# Fitting a minibinder to dihydrofolate reductase

A methionine on a surface helix marks this site on a Bacteroidota dihydrofolate reductase, with glutamates, a strand and a loop nearby. The binder is a 64-residue miniprotein that presents two helices to it.

Target: MLTLIVAHDQNLLIGGGNRLLWHLPEDLKRFKALTSGHPILMGRKTFESIGRPLPQRTNIVITRNPDWSHEGVLTAESLEEAIGMASMKDSEIFLIGGGELYRQGLPHADLLEITEVHAEFDGDTWFPEYRSDFTELSREVHPASAEQPIGYAFVRYARK

Starting binder: MSKAEIYLYEIRRFQRRVERLLKRIKKMSPEKRRWTLRNIEMLIEVIVSLLPKLIKELEREAKQ

A model of the two together, with the target as the first chain:
């Protein structure tokens, strides 16, 4: 079962200029809780942005560069190879970015774990439109407050 | 493509990846080599999981 996990703004924006667009500590906790114990699939740029292998997870980095390697990381040459490898380890596997891999992965996704960031930002990388192909299963709203001025929601989707 | 042809195509693809990694392994640092061997192990496990599926499908085709 392939799950895409991503945070996007109101316009589906997920990234910009290799900088953090928002700071949502509860989203980081949720990400860790959902992915711990499961394989995570990511592109090289996403891995380098994180900076290290995430503990308690099988880290698979997708790259066509045969000379790229990192301690604590497995590599795959394609998303299909990564899915094949990860499925040997677990019944649930997570694609965690970036934008091109989300586009490739969306047709294969069984579930989406979405963080809707209730604001608009400027950037250069977007998540593909998904709502026509997926049904909302649950929604947990976190309104803006004095302590967290950006509202957000955790939303689960399943393929129709 | 038939199901048997799909399984064989996938087995060959993973095998070629193992061969490419094996060609590079002697040039790697000990730490890179350790993780490359784990990568090869995972690829071999995928191949091993596909073999029974291929054989089963070939048996079905032979009965037709």
């Amino acid at each position: 079962m392939l799950t895409l996990i991503v945070a996007h703004d109101q316009n589906l924006l997920i990234g910009g200029g290799n900088r953090l667009l928002w700071h949502l500590p509860e989203d980081l906790k949720r990400f860790k809780a959902l992915t711990s114990g499961h394989p995570i699939l990511m592109g090289r740029k996403t891995f380098e942005s994180i900076g290290r292998p995430l503990p308690q997870r099988t880290n698979i980095v997708i790259t066509r560069n045969p000379d790229w390697s990192h301690e604590g990381v497995l590599t795959a040459e394609s998303l299909e190879e990564a899915i094949g490898m990860a499925s040997m380890k677990d019944s649930e596997i997570f694609l965690i970015g970036g934008g091109e891999l989300y586009r490739q992965g969306l047709p294969h996704a069984d579930l989406l774990e979405i963080t809707e960031v209730h604001a608009e930002f400027d950037g250069d990388t977007w998540f593909p439109e998904y709502r026509s192909d997926f049904t909302e299963l649950s929604r947990e709203v976190h309104p803006a407050s004095a302590e967290q001025p950006i509202g957000y929601a955790f939303v689960r989707y399943a393929r129709k | 493509m038939s199901k048997a042809e799909i399984y064989l195509y996938e087995i060959r693809r993973f095998q070629r990846r193992v061969e490419r990694l094996l060609k590079r392994i002697k040039k790697m640092s000990p730490e890179k080599r350790r993780w490359t061997l784990r990568n090869i192990e995972m690829l071999i496990e995928v191949i091993v999981s596909l073999l029974p599926k291929l054989i089963k499908e070939l048996e079905r085709e032979a009965k037709q």

Every structure and effect on binding here comes from computation, not experiment. Each design mutates the incumbent, the best binder so far, and is compared with it. Target residues are labelled as such; all others are the binder's.

## Design 1

Problem: E10 has no steady contact, K32 rests on target S69, and M42 lies against target L74, M85 and K89. Do E10->F, K32->H and M42->F together favour or disfavour binding?

Solution: They strongly favour predicted binding, and this becomes the incumbent. F10 packs against target E80 and G84, H32 hydrogen-bonds to target S69, and F42 keeps the methionine's partners. R13 also gains a salt bridge to target E81. The rings probably cover more surface, though no mutation can take sole credit.

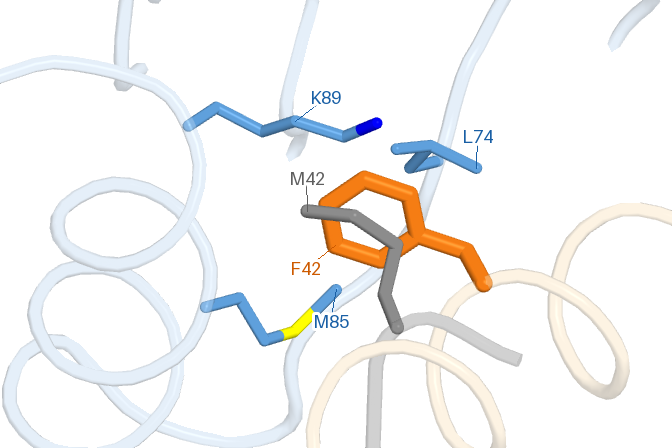
M42->F beside target L74, M85 and K89, with the old side chain gray, the new one orange and target residues blue. In every panel, a dashed line is a polar contact in that particular model; some don't hold up in repeat predictions, and the text doesn't count them.

## Design 2

Problem: F10 covers target E80 and G84, while L43 and V46, on the second helix, touch target M85 and M88 respectively. If we introduce F10->L, L43->K and V46->L, does binding go down?

Solution: Yes, predicted binding drops sharply, and no reliable complex emerges. Putting a charge against a methionine may be costly, but the three effects cannot be separated.

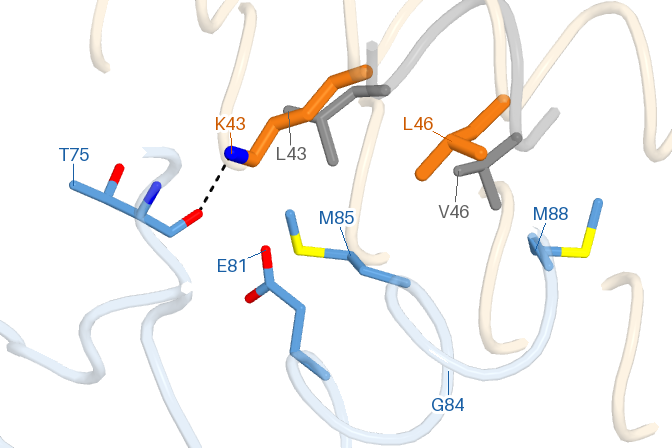
V46->L and L43->K with target T75, E81, G84, M85 and M88.

## Design 3

Problem: F10, on the first helix, lies over target E80 and G84. Does F10->V alone leave the target bound more firmly than the incumbent does?

Solution: No, far less firmly in the model. V10 makes no lasting contact and R13 loses target E81, although R17 now leans on that glutamate. Glycine's lack of a side chain leaves a shallow space that a ring can plausibly fill and valine cannot reach.

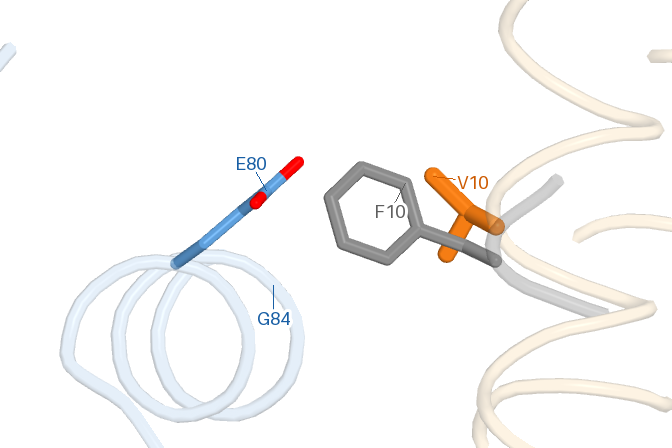
F10->V beside target E80 and G84.

## Design 4

Problem: R17 hydrogen-bonds to target T75 and forms salt bridges with target E77 and E81. R24 meets target P66 and D67, and F42 covers target L74, M85 and K89. With R17->E, R24->A and F42->R, is binding stronger or weaker?

Solution: Much weaker, by prediction, with no dependable placement of the binder. Charge offers a likely explanation: an acid would face acids, a salt bridge would vanish, and arginine would enter a greasy patch beside a lysine.

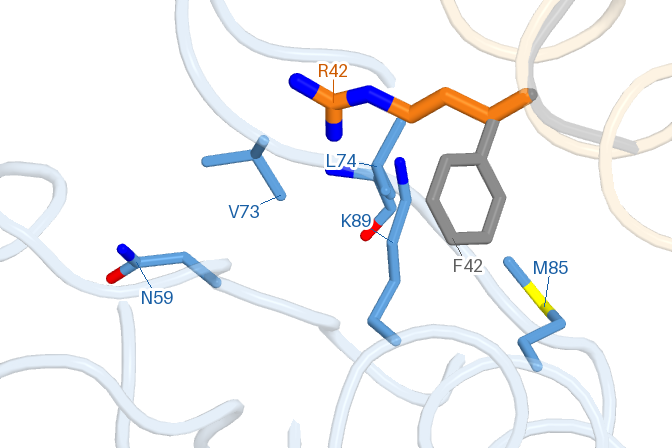
F42->R, laid onto the earlier design's pose, with target N59, V73, L74, M85 and K89.

## Design 5

Problem: R17 reaches the side chain and backbone of target T75, rests on target A76 and E77, and pairs with target E77 and E81. Does R17->M make this a better binder?

Solution: No, it is predicted to be far worse. M17 merely packs against target E81. Methionine offers length without charge or hydrogen-bond donors, so arginine's polar tip appears to be what matters.

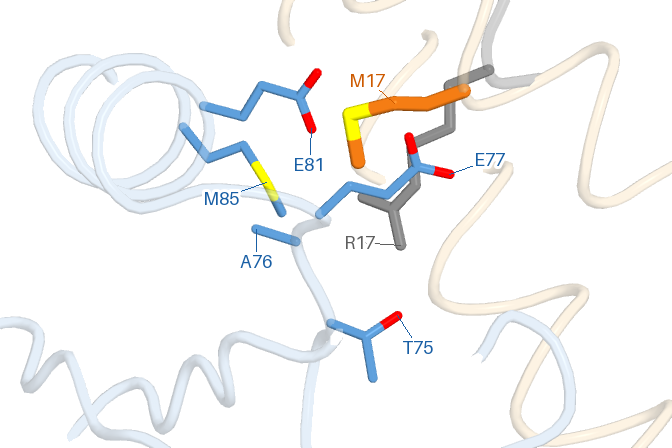
R17->M with target T75, A76, E77, E81 and M85.

## Design 6

Problem: H32, on the second helix, hydrogen-bonds to S69 in the target's loop. Is H32->Q harmful or helpful?

Solution: Neither, apparently: computed binding is about the same, and H32 stays. Q32 only grazes target D67 and S69, suggesting that this exposed hydrogen bond contributes little.

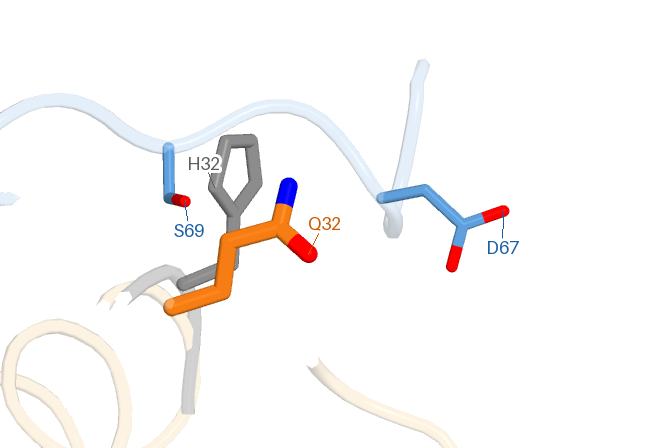
H32->Q near target D67 and S69.

## Design 7

Problem: L43 sits against M85 on the target's helix. Does L43->A favour or disfavour binding?

Solution: It heavily disfavours predicted binding, and the binder finds no trustworthy position. Alanine probably leaves a gap beside the methionine. The earlier lysine variant, though mixed with other mutations, also fits a need for nonpolar bulk here.

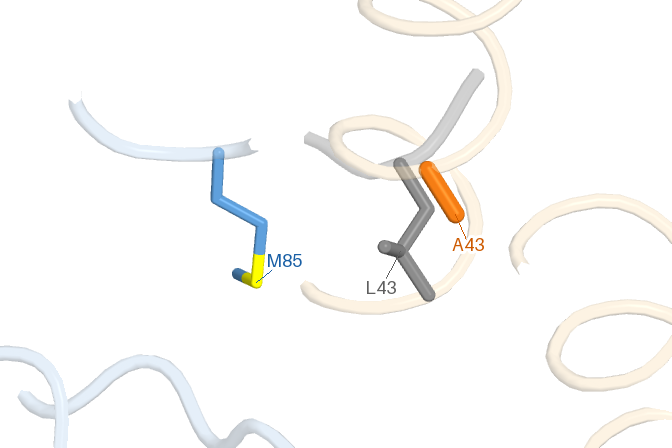
L43->A beside target M85.

## Design 8

Problem: R24, on the first helix, lies along target P66 and forms a salt bridge with target D67. With R24->V, does binding go down?

Solution: Yes, predicted binding drops, though less steeply than in the previous design. V24 has no steady partner, and R13 loses its hold on target E81. A short, neutral side chain presumably cannot tether this end of the helix to the loop.

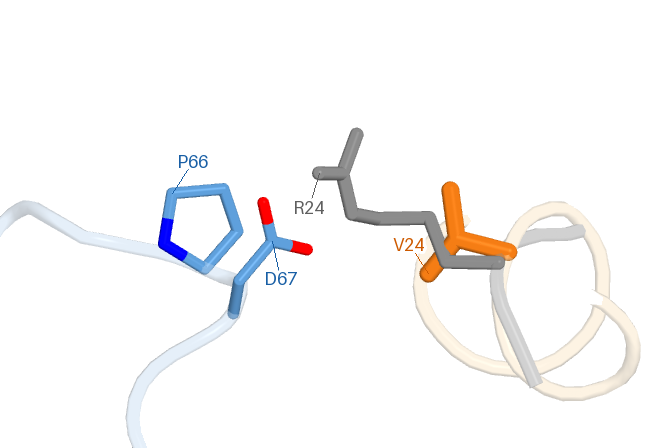
R24->V near target P66 and D67.

## Design 9

Problem: F42 spans L74 on the target's strand and M85 and K89 on its helix. Does F42->L leave the target held more firmly?

Solution: No, much less firmly, according to a prediction that yields no convincing complex. Being hydrophobic is evidently insufficient. Both phenylalanine and the original methionine reach farther than leucine, whose early branching may fit poorly.

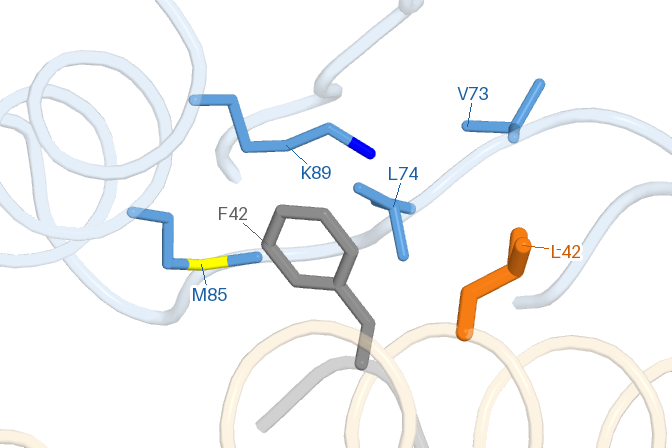
F42->L with target V73, L74, M85 and K89.

## Design 10

Problem: R13 forms a salt bridge with target E81, L22 has no regular target contact, and N39 touches target L74 while hydrogen-bonding to the backbone of target T75. With R13->H, L22->R and N39->L, is binding stronger or weaker?

Solution: Neither; it is predicted to be about equal, so the incumbent stays. H13 hydrogen-bonds to target E81, R22 remains out of contact, and L39 keeps target L74 but loses the backbone bond. H32 also loses its bond to target S69, and E31 nears the like-charged target E71. These positions may be tolerant, or gains and losses may cancel.

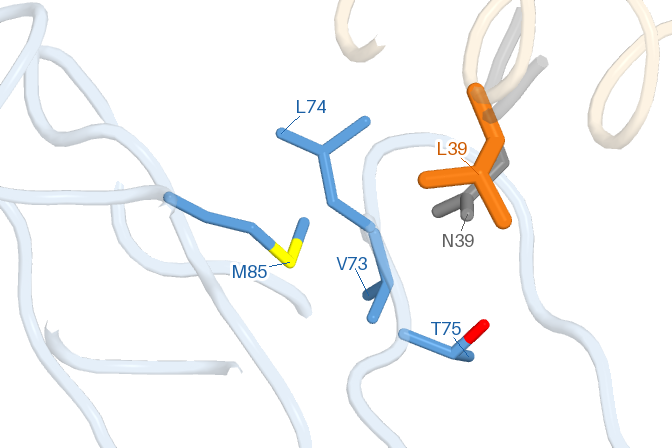
N39->L with target V73, L74, T75 and M85.

## Design 11

Problem: S49, on the second helix, just brushes target M88. Does S49->F make a better binder?

Solution: No, the computed result is little different, and S49 is retained. F49 does pack against target M88, but a contact at the exposed rim may bury too little to matter.

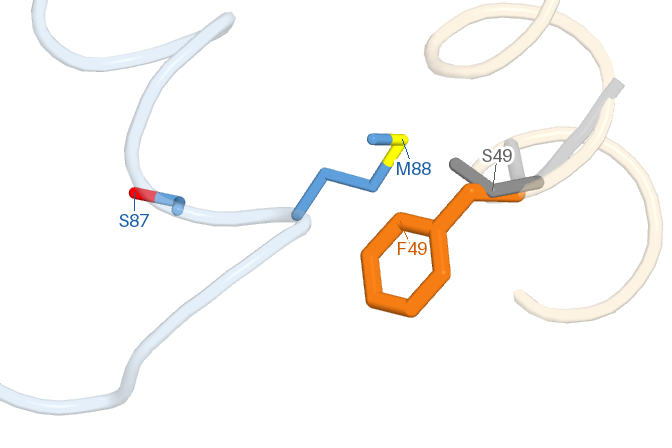
S49->F near target S87 and M88.

## Design 12

Problem: F14, on the first helix, lies against target E81, G84 and M85. Is F14->Y harmful or helpful?

Solution: Very harmful, the model suggests. Y14 hydrogen-bonds to the backbone of target E81 and M85 and still packs on both, but loses target G84, while R17 loses its salt bridge to target E81. The hydroxyl probably displaces a snugly fitted ring, costing more than its bonds repay.

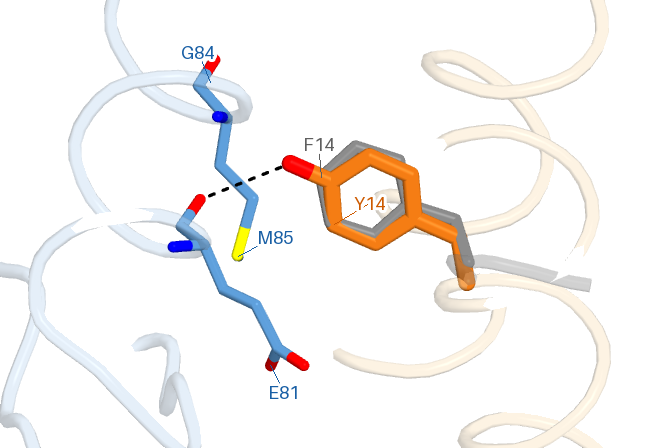
F14->Y against target E81, G84 and M85.

## Design 13

Problem: W35, on the second helix, rests on the target's loop at S69, H70 and E71. Does W35->N favour or disfavour binding?

Solution: It favours predicted binding, and this becomes the incumbent. N35 hydrogen-bonds to target S69, which H32 no longer does, and packs against target S69 and H70. R17 gains packing on target E81 as R13 loses it. A small amide may suit this polar loop better than a bulky ring.

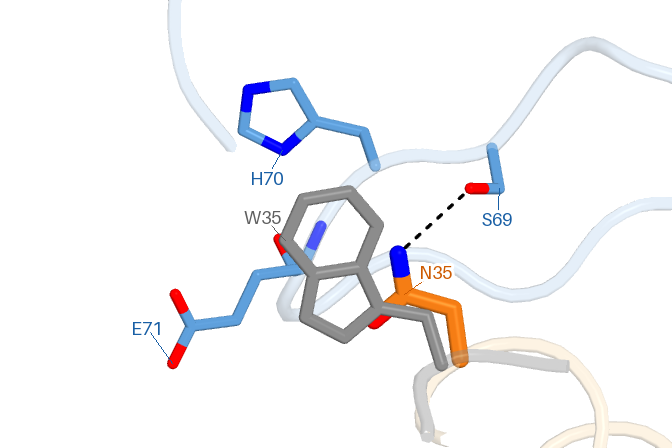
W35->N beside target S69, H70 and E71.

## Design 14

Problem: R17 engages target T75, E77 and E81, N35 meets target S69 and H70, and S49 skims target M88. If we introduce R17->Q, N35->D and S49->N, does binding go down?

Solution: Yes, it falls steeply in the prediction, with no credible binding arrangement. Given the methionine result, losing R17 could be explanation enough, although D35 also brings negative charge toward an acidic loop.

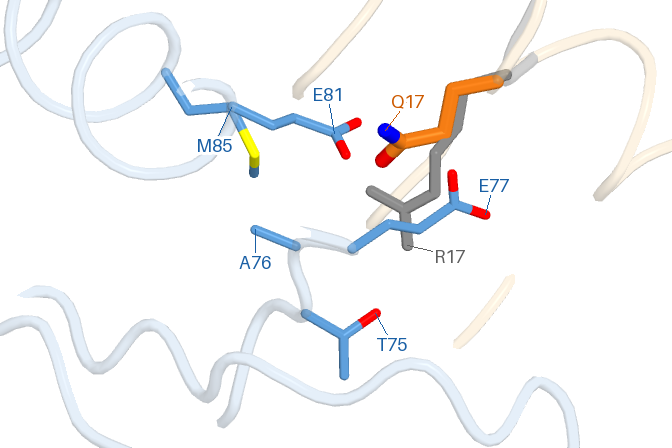
R17->Q, laid onto the earlier design's pose, with target T75, A76, E77, E81 and M85.

## Design 15

Problem: E31, on the second helix, has no persistent target contact in the incumbent. Does E31->D leave the target bound more firmly?

Solution: No, about as firmly in the model, so E31 remains. D31 also lacks a steady partner, and shortening an unengaged acid would be expected to change little.

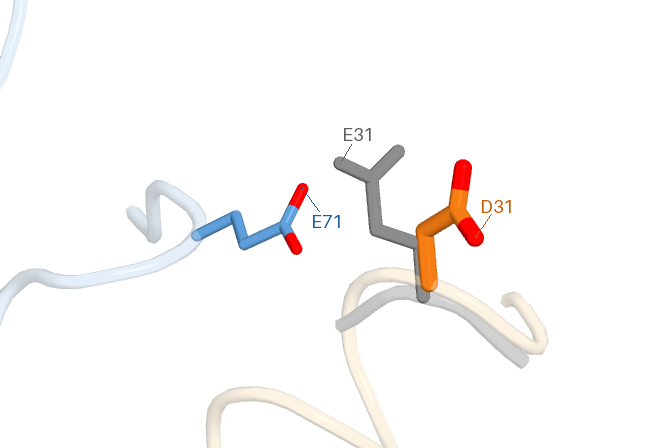
E31->D with target E71.

## Design 16

Problem: L50, on the second helix, packs against target M88. With L50->A, is binding stronger or weaker?

Solution: Stronger, by prediction, making this the incumbent. A50 hardly reaches target M88, but V46 gains contact with target M85. Removing bulk may let the helix settle closer, although the contacts alone do not establish that.

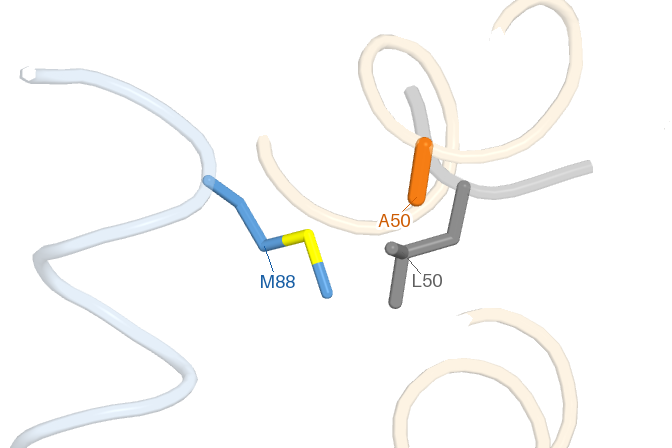
L50->A beside target M88.

## Design 17

Problem: Y9 hydrogen-bonds to target E80, F14 covers target E81, G84 and M85, and R17 links target T75, E77 and E81. Do Y9->L, F14->R and R17->F make a better binder?

Solution: No, a far worse one by prediction, so the incumbent stands. L9 loses contact, R14 forms a salt bridge with target E81, and F17 lies on target A76, E77 and E81 without polar bonds. Elsewhere, F10 loses target E80, R13 loses its salt bridge to target E81, and K53 trades a backbone bond to target M88 for packing. Ring and charge seem not to be interchangeable, though the mutations are untangled no further here.

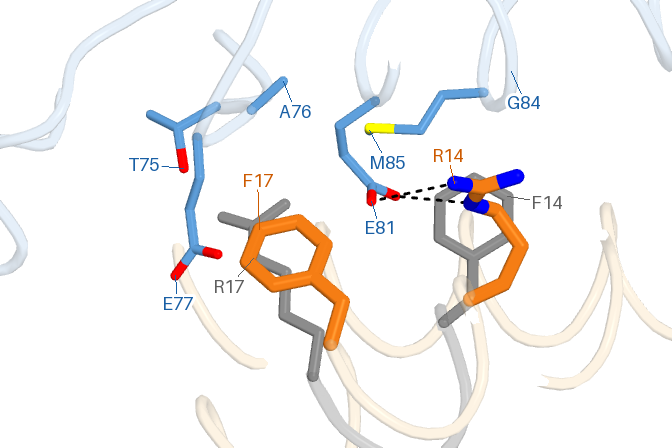
R17->F and F14->R with target T75, A76, E77, E81, G84 and M85.

## What this target wants

The best binder is design 16, carrying E10->F, K32->H, W35->N, M42->F and L50->A. Its interface is confidently modelled, and its predicted binding far exceeds that of the start.

Final binder: MSKAEIYLYFIRRFQRRVERLLKRIKKMSPEHRRNTLRNIEFLIEVIVSALPKLIKELEREAKQ

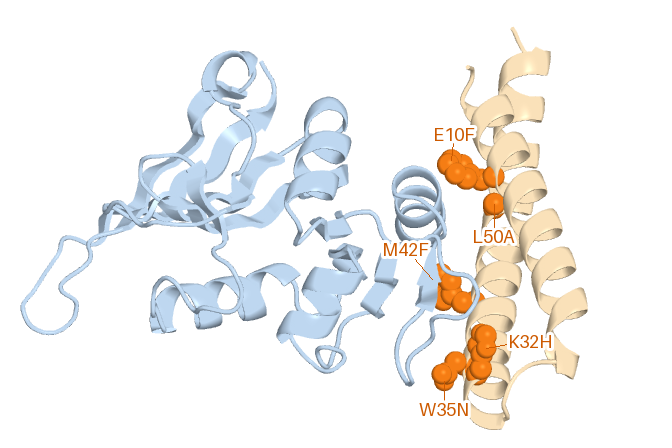
The final complex, with the target pale blue, the binder pale orange and side chains that differ from the start as orange spheres.

The predictions favour a closely fitted nonpolar core: F10 and F14 over the target's helix around G84, F42 across target L74, M85 and K89, and L43 against target M85. Valine at 10, tyrosine at 14, leucine at 42 and alanine at 43 are each changes to avoid.

Beside that core, they favour long, positive side chains facing the target's acids. R17 matters especially, joining target T75, E77 and E81, while R24 holds target D67. Neutral replacements fare worse at both.

At the edges, the predictions prefer less bulk at two positions: asparagine at 35 against the target's S69 and H70, and alanine at 50 near target M88. The substitutions tried alone at 31, 32 and 49 make little difference. An added contact is no guarantee of better predicted binding, particularly if it disturbs the core or R17's salt bridges.